Q: What is the target, and where does the binder sit?

A: It is an anti-anti-sigma regulatory factor from Gammaproteobacteria. The binder, a nanobody, sits on a mostly helical site with hydrophobic side chains bordered by charged and polar ones. All structures and binding changes here are computed, with none measured in the lab.

Q: The target sequence is: MNPGKILVAQSQGIYIVKFLGDVRLNLCSTLDQYTDQMFADEFFKTVIIDLTETDCIDSTCLGQLAKISILYKEKYGQLPTIVSTRDDVNRILTSMGFDQVFYIVNELVSKVEYLEELPEQTVSEEQMKKQVLQAHKLLMDMNENNRDAFQDLVKSLEEN

The starting nanobody is: QVQLQESGGGLVQAGGSLRLSCAASGNNFSEMPMGWYRQAPGKEREFVAGIFLSFAGYADSVKGRFTISRDNAKNTVYLQMNSLKPEDTAVYYCAALDLGRIMTYWGQGTQVTVSS

Structure prediction before any mutation:
């Protein structure tokens, strides 16, 4: 098991969010908190999601990325960018419909020298349930294939 | 790669009880949403119960009669079926959702037959 990390950088409203390793639901609260912080920044201009060193990204984290796309489109009427080079990650993104909600590119235009790791947060099982539920509802709203894939998971969590 | 093996099916009289087991092989069992589905002859497969961490949910038709549980030490999910009705007759399938591959793995199924 290769625990994941989230690295971030920001300069003059341009945010880079980079995921390393095996990105799982344990990082979703950290990502969500940073997302709120990023969009509350009055100088926010854009965000670039870097998946080039991501080994695995689970559907809960993908749902958090979908939230970023929704917020960005609401504010600017445009799609944010994902950088992704690995075939296995690209296939997951495409199968989930992420090519419709992000510009997916295969390289960064420039290097970022200073990335800081976001500290992982410990969350209760109840908070984890809420994160999973929200993320999968967002994925389900993207298209019918996603709705079919996750409707039973969402049903099992909502009945508690 | 996740492999699932159901057991515990059989013939039981209405009003009786039965406990199904689903043994899972593979990594990250404790983090996987797991569930039971069933398919009666000539019908589509339907959701019965699901479990994620300590949270469980049920189809309306089985709520109050069926209980799903998991034992992470044994990599096993259970379905305790009480107050069985002839309408519960079906092949019961165990399922596991791999959130990282966004893929559902299915067992081969176990027959449950409830007689009047």
């Amino acid at each position: 098991m290769n625990p994941g990390k989230i690295l971030v950088a920001q300069s003059q409203g341009i945010y880079i969010v980079k995921f390393l390793g095996d990105v799982r639901l344990n990082l979703c609260s950290t990502l969500d908190q940073y997302t709120d912080q990023m969009f509350a920044d009055e100088f926010f201009k854009t965000v670039i999601i870097d998946l080039t060193e991501t080994d695995c990204i689970d559907s809960t984290c993908l749902g958090q990325l979908a939230k970023i796309s929704i917020l960005y489109k609401e504010k600017y009427g445009q799609l944010p960018t994902i950088v992704s080079t690995r075939d296995d990650v690209n296939r997951i993104l495409t199968s989930m419909g992420f090519d419709q909600v992000f510009y997916i590119v295969n390289e960064l235009v420039s290097k970022v020298e200073y990335l800081e790791e976001l500290p992982e947060q410990t969350v209760s099982e109840e908070q984890m349930k809420k994160q999973v539920l929200q993320a999968h509802k967002l994925l389900m709203d993207m298209n019918e294939n996603n709705r079919d894939a996750f409707q039973d998971l969402v049903k099992s969590l909502e009945e508690n | 790669q996740v492999q699932l093996q159901e057991s515990g099916g059989g013939l039981v009289q209405a009003g009786g009880s039965l406990r199904l087991s689903c043994a899972a092989s593979g990594n990250n069992f404790s983090e996987m949403p797991m569930g039971w589905y069933r398919q009666a002859p000539g019908k589509e497969r339907e959701f019965v119960a699901g479990i994620f961490l300590s949270f469980a949910g049920y189809a309306d038709s089985v709520k109050g009669r069926f209980t799903i549980s998991r034992d992470n030490a044994k990599n096993t999910v259970y379905l305790q079926m009480n107050s069985l009705k002839p309408e519960d007759t079906a092949v019961y399938y165990c399922a596991a959702l791999d959130l990282g591959r966004i893929m559902t793995y299915w067992g081969q199924g176990t027959q449950v037959t409830v007689s009047s």

How are the residues numbered?

A: Sequentially along each chain, without an antibody numbering scheme. Every change is made in the incumbent, the best nanobody so far.

Q: Ala56 in the binder's CDR2 hydrogen-bonds through its backbone to the target's Asn160. Following Ala56→Gly, how does the mutant compare with the start?

A: It is predicted to bind better and becomes the incumbent. The hydrogen bond remains, so the contacts don't explain the gain. Glycine's backbone freedom may help the loop settle.

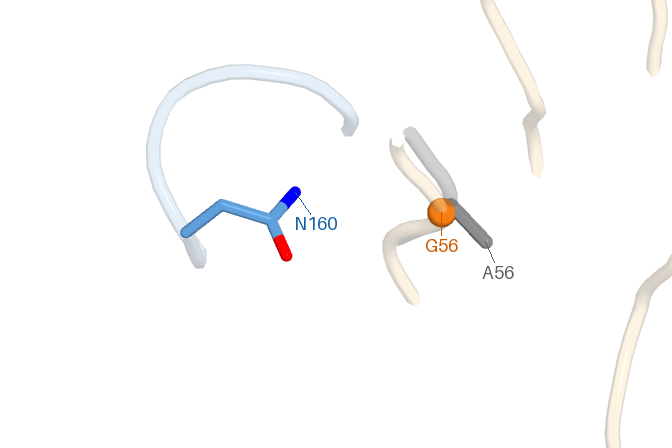
Ala56→Gly beside the target's Asn160, with the old side chain gray, the new orange and target residues blue. Each close-up shows one of several predicted models, with close polar atoms joined by dashes; some don't hold up in repeat predictions, and the text doesn't count them.

Q: Phe52 in CDR2 rests against the target's Leu25, Val132 and Leu157, and Leu99 in CDR3 makes a backbone-to-backbone hydrogen bond with its Ser59. Would Phe52→Tyr/Leu99→Val leave binding unaffected?

A: No, predicted binding drops, and the pose shifts. Tyr52 hydrogen-bonds to the target's Thr60 and contacts Val132 and Leu153. Val99 meets Ser59, Met96 and Phe150 but lacks the backbone bond. A hydroxyl in a hydrophobic patch or a shorter side chain could each displace the binder.

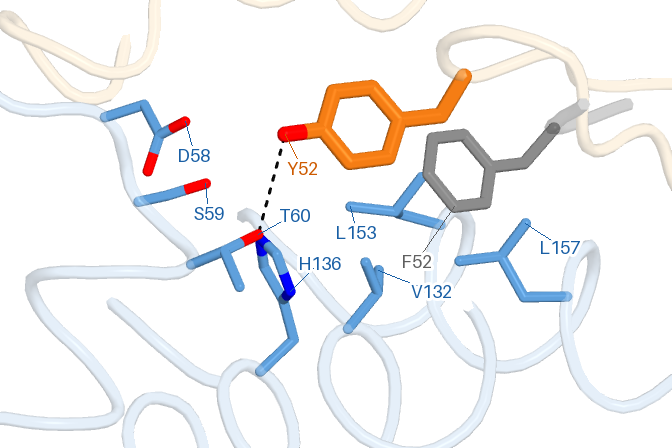
Phe52→Tyr near the target's Thr60, Val132, Leu153 and Leu157.

Q: Ile102 in CDR3 nestles against the target's Ser59, Met96 and Phe150. Would I regret ordering Ile102→Val?

A: Probably, as computed binding gets worse. Valine keeps Met96 and Phe150 but no longer reaches Ser59, suggesting that isoleucine's extra carbon fills useful space.

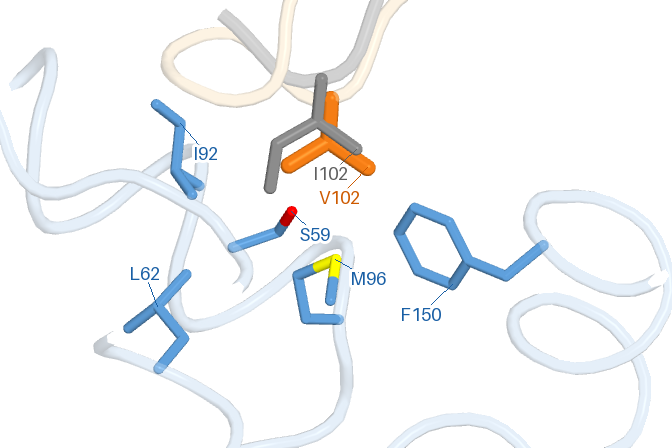
Ile102→Val among the target's Ser59, Met96 and Phe150.

Q: Gly56 and Leu99 make backbone bonds to the target's Asn160 and Ser59, respectively. Would Gly56→Asp/Leu99→Tyr compromise the binder's hold?

A: Very likely. Predicted binding falls sharply, and no reliable pose emerges. Aspartate adds negative charge near an acidic stretch of the target, and tyrosine adds bulk, but either explanation is conjecture.

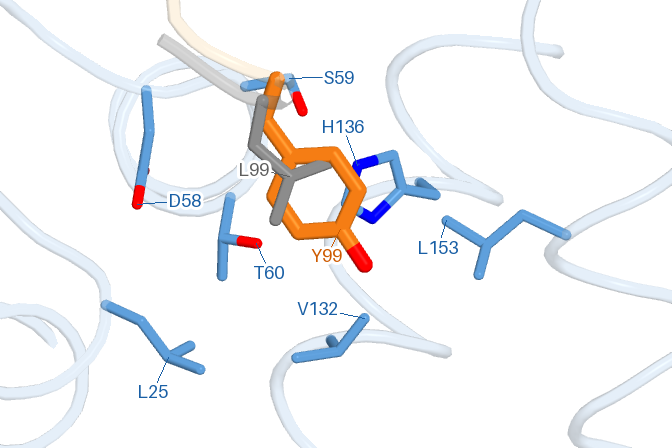
Leu99→Tyr near the target's Ser59, His136 and Leu153.

Q: Tyr58 in CDR2 has a backbone hydrogen bond with the target's Glu159, and Leu97 in CDR3 contacts its Leu153. Does Tyr58→Lys/Leu97→Met tend to improve or spoil binding?

A: It tends to spoil it in the prediction. Lys58 only grazes Glu159, and Met97 lies against Phe150. The binder's Asp98 gains a salt bridge to the target's Arg24, apparently too little to compensate. Placing lysine near a glutamate doesn't guarantee that they pair.

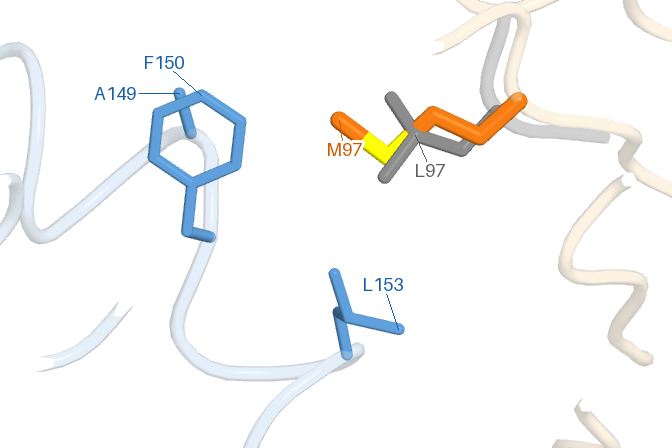
Leu97→Met beside the target's Ala149, Phe150 and Leu153.

Q: Ile102 fits against the target's Ser59, Met96 and Phe150. How does Ile102→Asn compare with the incumbent?

A: It is expected to bind far worse, with no dependable pose. A polar amide probably pays to shed its water and gets little back from methionine and phenylalanine.

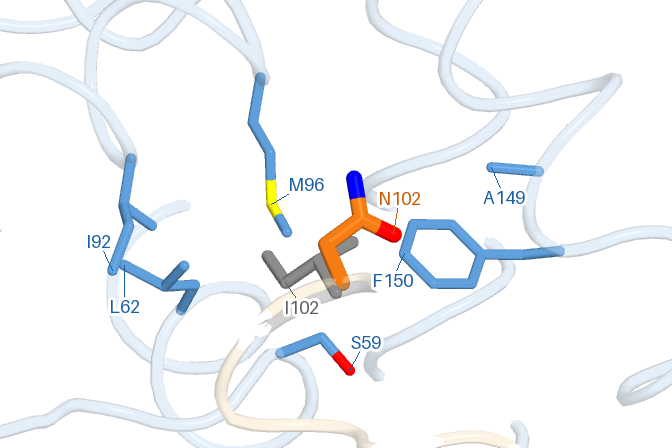
Ile102→Asn among the target's Leu62, Ile92, Met96 and Phe150.

Q: Returning to the backbone bonds from Gly56 to the target's Asn160 and from Leu99 to its Ser59, would Gly56→Tyr/Leu99→Trp leave binding as it is?

A: No, computed binding drops steeply, and the binder's placement becomes uncertain. Large rings may crowd the interface, though neither change can be singled out.

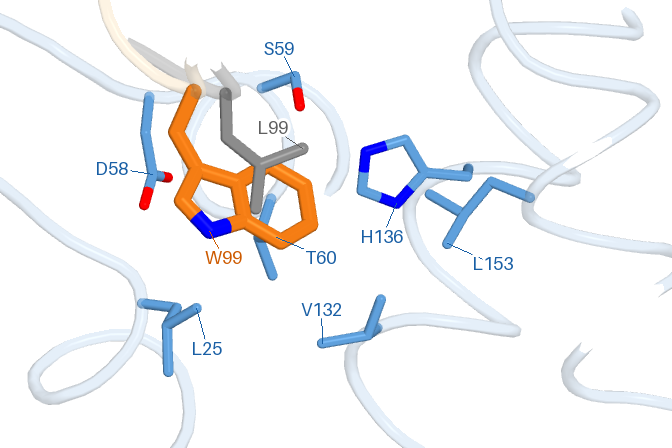
Leu99→Trp, laid onto the incumbent's pose, near the target's Ser59, His136 and Leu153.

Q: Phe55 in CDR2 lies across the target's Glu125, Glu126, Lys129 and Asn160. Is Phe55→Leu an order I'd regret?

A: Probably. Predicted binding is much worse, and no convincing pose remains. The broad ring may cover the aliphatic stems of those charged residues in a way leucine cannot.

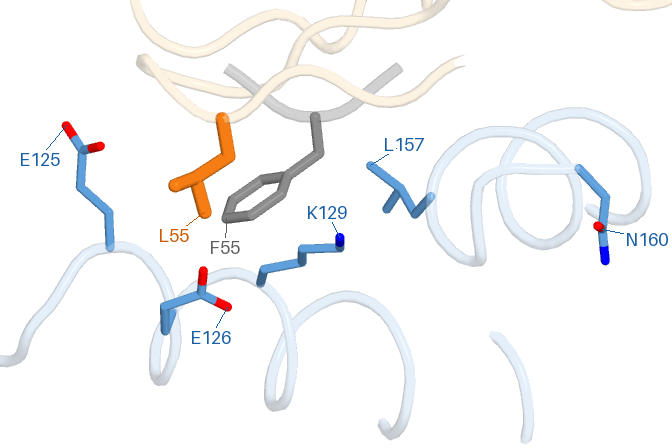
Phe55→Leu near the target's Glu125, Glu126, Lys129 and Asn160.

Q: Leu53 in CDR2 contacts the target's Glu125 and Met128, while Leu99 has its backbone bond to Ser59. Would Leu53→Arg/Leu99→Gly weaken the hold?

A: Yes, severely in the prediction, leaving no trustworthy pose. Arginine may suit Met128 poorly despite the nearby glutamate, and glycine could leave a gap or loosen CDR3.

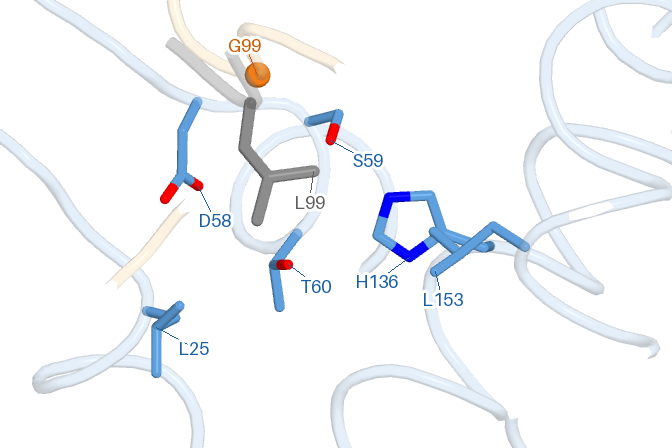
Leu99→Gly near the target's Ser59, His136 and Leu153.

Q: In CDR1, Pro33 touches the target's Leu153, and Met34 has no consistent target contact. Does Pro33→Phe/Met34→Ile help or harm binding?

A: It greatly improves predicted binding, and both changes enter the incumbent. Phe33 spans the target's Asp152, Leu153 and Ser156, while Ile34 stays off the interface. The binder's Phe52 now reaches Leu153, Phe55 reaches Leu157 and Leu99 reaches His136, although Leu97 leaves Leu153. Wider coverage of the helix is a plausible cause, but Ile34 could contribute by shaping the loop from within.

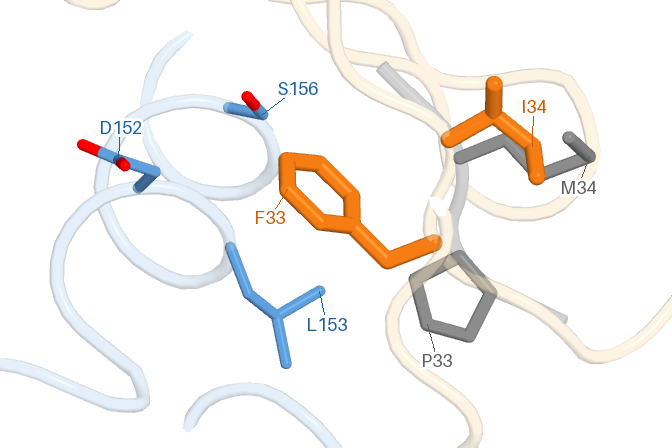
Pro33→Phe/Met34→Ile with the target's Asp152, Leu153 and Ser156.

Q: Gly50 in CDR2 just brushes the target's Ser156, and Tyr58 has its backbone bond to Glu159. How does Gly50→Val/Tyr58→Asn compare with the incumbent?

A: It is predicted to bind worse. Val50 meets the target's Leu153 and Leu157, but Asn58 lacks the Glu159 bond. The binder's Phe33 trades Asp152 and Ser156 for His136 and Leu157, and its framework Tyr37 loses a hydrogen bond to Asp152. The new hydrophobic contacts seem not to repay those losses.

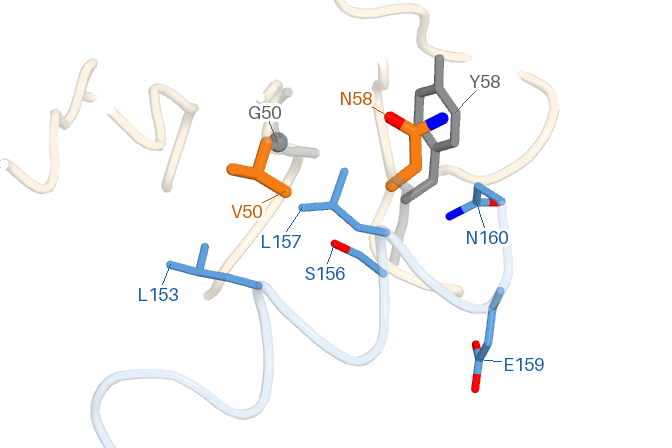
Gly50→Val/Tyr58→Asn near the target's Leu153, Ser156, Leu157 and Glu159.

Q: Leu99 now contacts the target's His136 and Leu153 besides bonding to Ser59, and Ile102 meets Ser59, Met96 and Phe150. Would binding be unaffected by Leu99→Ile/Ile102→Lys?

A: No, modelled binding falls a long way. Ile99 keeps the Ser59 bond but loses His136 and Leu153. Lys102 runs along the target's Met96, Ala149 and Phe150, hydrogen-bonding to Asn146 and the Ser95 backbone. Those bonds may not offset a charge beside hydrophobic residues, and the altered branching at 99 may also cost.

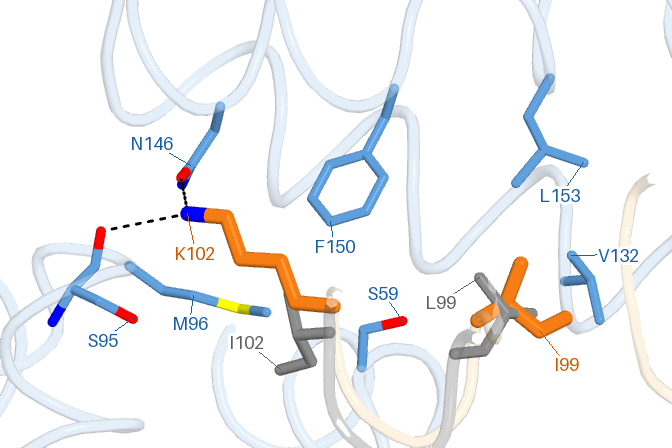
Leu99→Ile/Ile102→Lys near the target's Ser59, Ser95, Met96, Asn146 and Phe150.

Q: Ser30 in CDR1 makes no lasting target contact, and Gly56 bonds to the target's Asn160. Would I regret Ser30→Arg/Gly56→Ala?

A: Not really. Predicted binding is about the same, so the incumbent stays. Arg30 finds no steady partner, and Ala56 keeps the backbone bond. Glycine's earlier advantage may depend on its surroundings, or Arg30 may mask a loss.

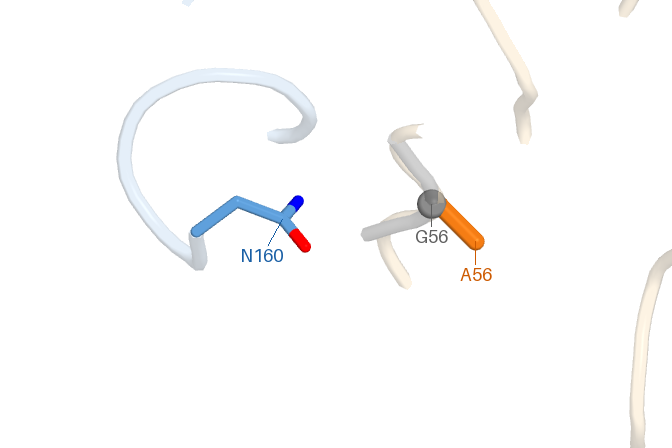
Gly56→Ala beside the target's Asn160.

Q: Phe33 covers the target's Asp152, Leu153 and Ser156, and Leu53 contacts its Glu125 and Met128. Would Phe33→Tyr/Leu53→His compromise the hold?

A: Likely so, as computed binding declines. Tyr33 keeps those contacts and adds hydrogen bonds to Ser156 and the Asp152 backbone. His53 retains only Met128, and the binder's Leu99 loses the target's His136. The added bonds may merely replace bonds to water while packing suffers.

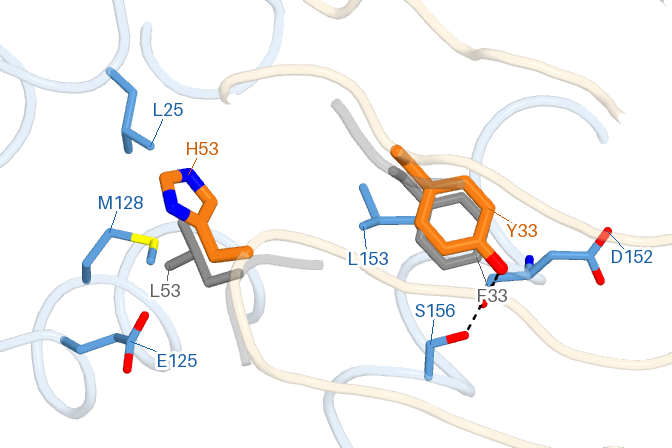
Phe33→Tyr/Leu53→His with the target's Glu125, Met128, Asp152 and Ser156.

Q: Gly57 in CDR2 lightly touches the target's Ser156 and Glu159. Does Gly57→Met tend to improve or spoil binding?

A: It spoils predicted binding badly. Methionine presses against both residues, but Glu159 loses its backbone bond with the binder's Tyr58 and its salt bridge with framework Lys63. The side chain probably wedges apart surfaces that need to lie close.

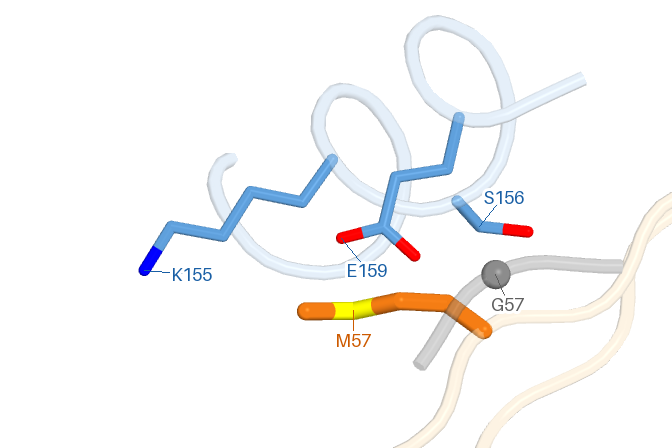
Gly57→Met beside the target's Lys155, Ser156 and Glu159.

Q: At that same light contact with the target's Ser156 and Glu159, how does Gly57→Pro compare with the incumbent?

A: It is expected to bind far worse. Proline contacts Ser156, but the backbone bonds from Gly56 to Asn160 and Tyr58 to Glu159 disappear. With methionine also costly, this position seems to need glycine's small size or flexibility.

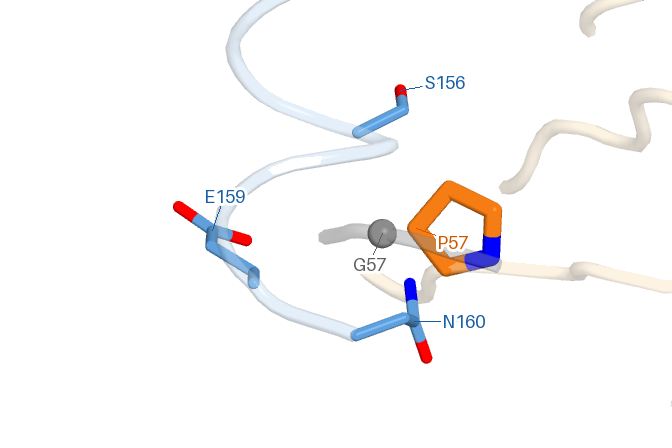
Gly57→Pro beside the target's Ser156, Glu159 and Asn160.

Q: Phe33 rests on the target's Asp152, Leu153 and Ser156, and Gly56 bonds to its Asn160. Would Phe33→Tyr/Gly56→Arg leave binding unchanged?

A: No, predicted binding drops heavily. Tyr33 contacts Asp152 and Leu153 and hydrogen-bonds to Ser156, while Arg56 keeps the backbone bond. These contacts don't account for so large a loss, and neither change is tested alone.

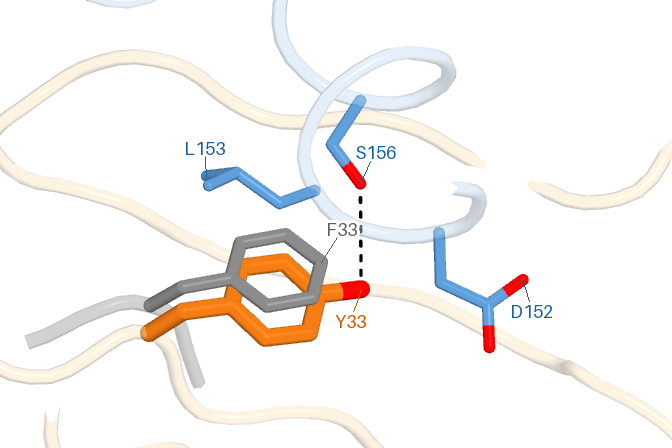
Phe33→Tyr against the target's Asp152, Leu153 and Ser156.

Q: Given Gly56's backbone bond to the target's Asn160, would I regret ordering Gly56→Trp?

A: Probably, since modelled binding worsens. The bond survives and Ile102 gains the target's Ile92, but Phe33 loses Ser156, Leu53 loses Glu125 and Leu99 loses His136. The bulky ring may nudge the whole binder.

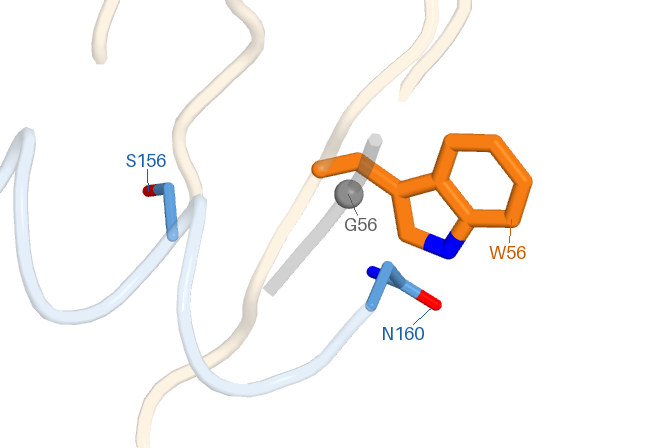
Gly56→Trp near the target's Ser156 and Asn160.

Q: Which design comes out best overall?

A: The one carrying Pro33→Phe/Met34→Ile/Ala56→Gly. It is predicted to bind far better than the start, with a confidently modelled interface.

Its sequence is: QVQLQESGGGLVQAGGSLRLSCAASGNNFSEMFIGWYRQAPGKEREFVAGIFLSFGGYADSVKGRFTISRDNAKNTVYLQMNSLKPEDTAVYYCAALDLGRIMTYWGQGTQVTVSS

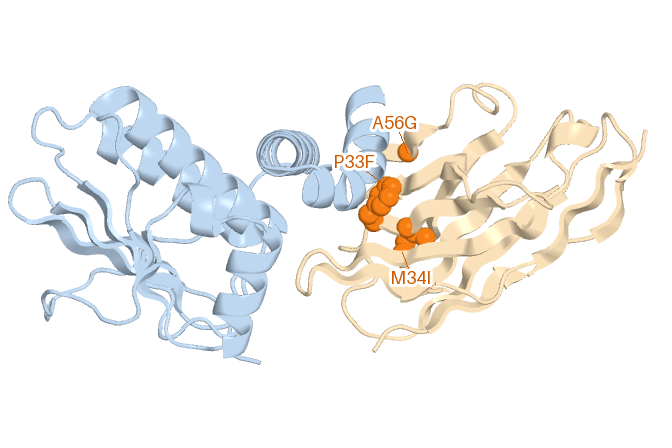
The final complex, with the target pale blue, the binder pale orange and side chains that differ from the start as orange spheres.

Q: What does this target want from a binder?

A: The predictions favor close hydrophobic packing. That means the binder's Phe33, introduced together with Ile34, over the target's Leu153, its Phe55 across Glu125 and Lys129, and its Ile102 against Met96 and Phe150. Phe52, Leu53, Leu97 and Leu99 also carry the interface, though their replacements all come in pairs, so their individual importance is less certain.

They also favor a compact CDR2, with glycine at 57 and glycine or perhaps alanine at 56, its backbone bonded to the target's Glu159 and Asn160. Other polar links join binder Glu31 to target Arg24, Tyr37 to Asp152, Ser54 to Glu125, Lys63 to Glu159 and Leu99 to Ser59.

They argue against bulk at 56 or 57, leucine at 55, and a shorter or polar side chain at 102. Extra hydrogen bonds or contacts are no reason to accept a change that disturbs the existing fit.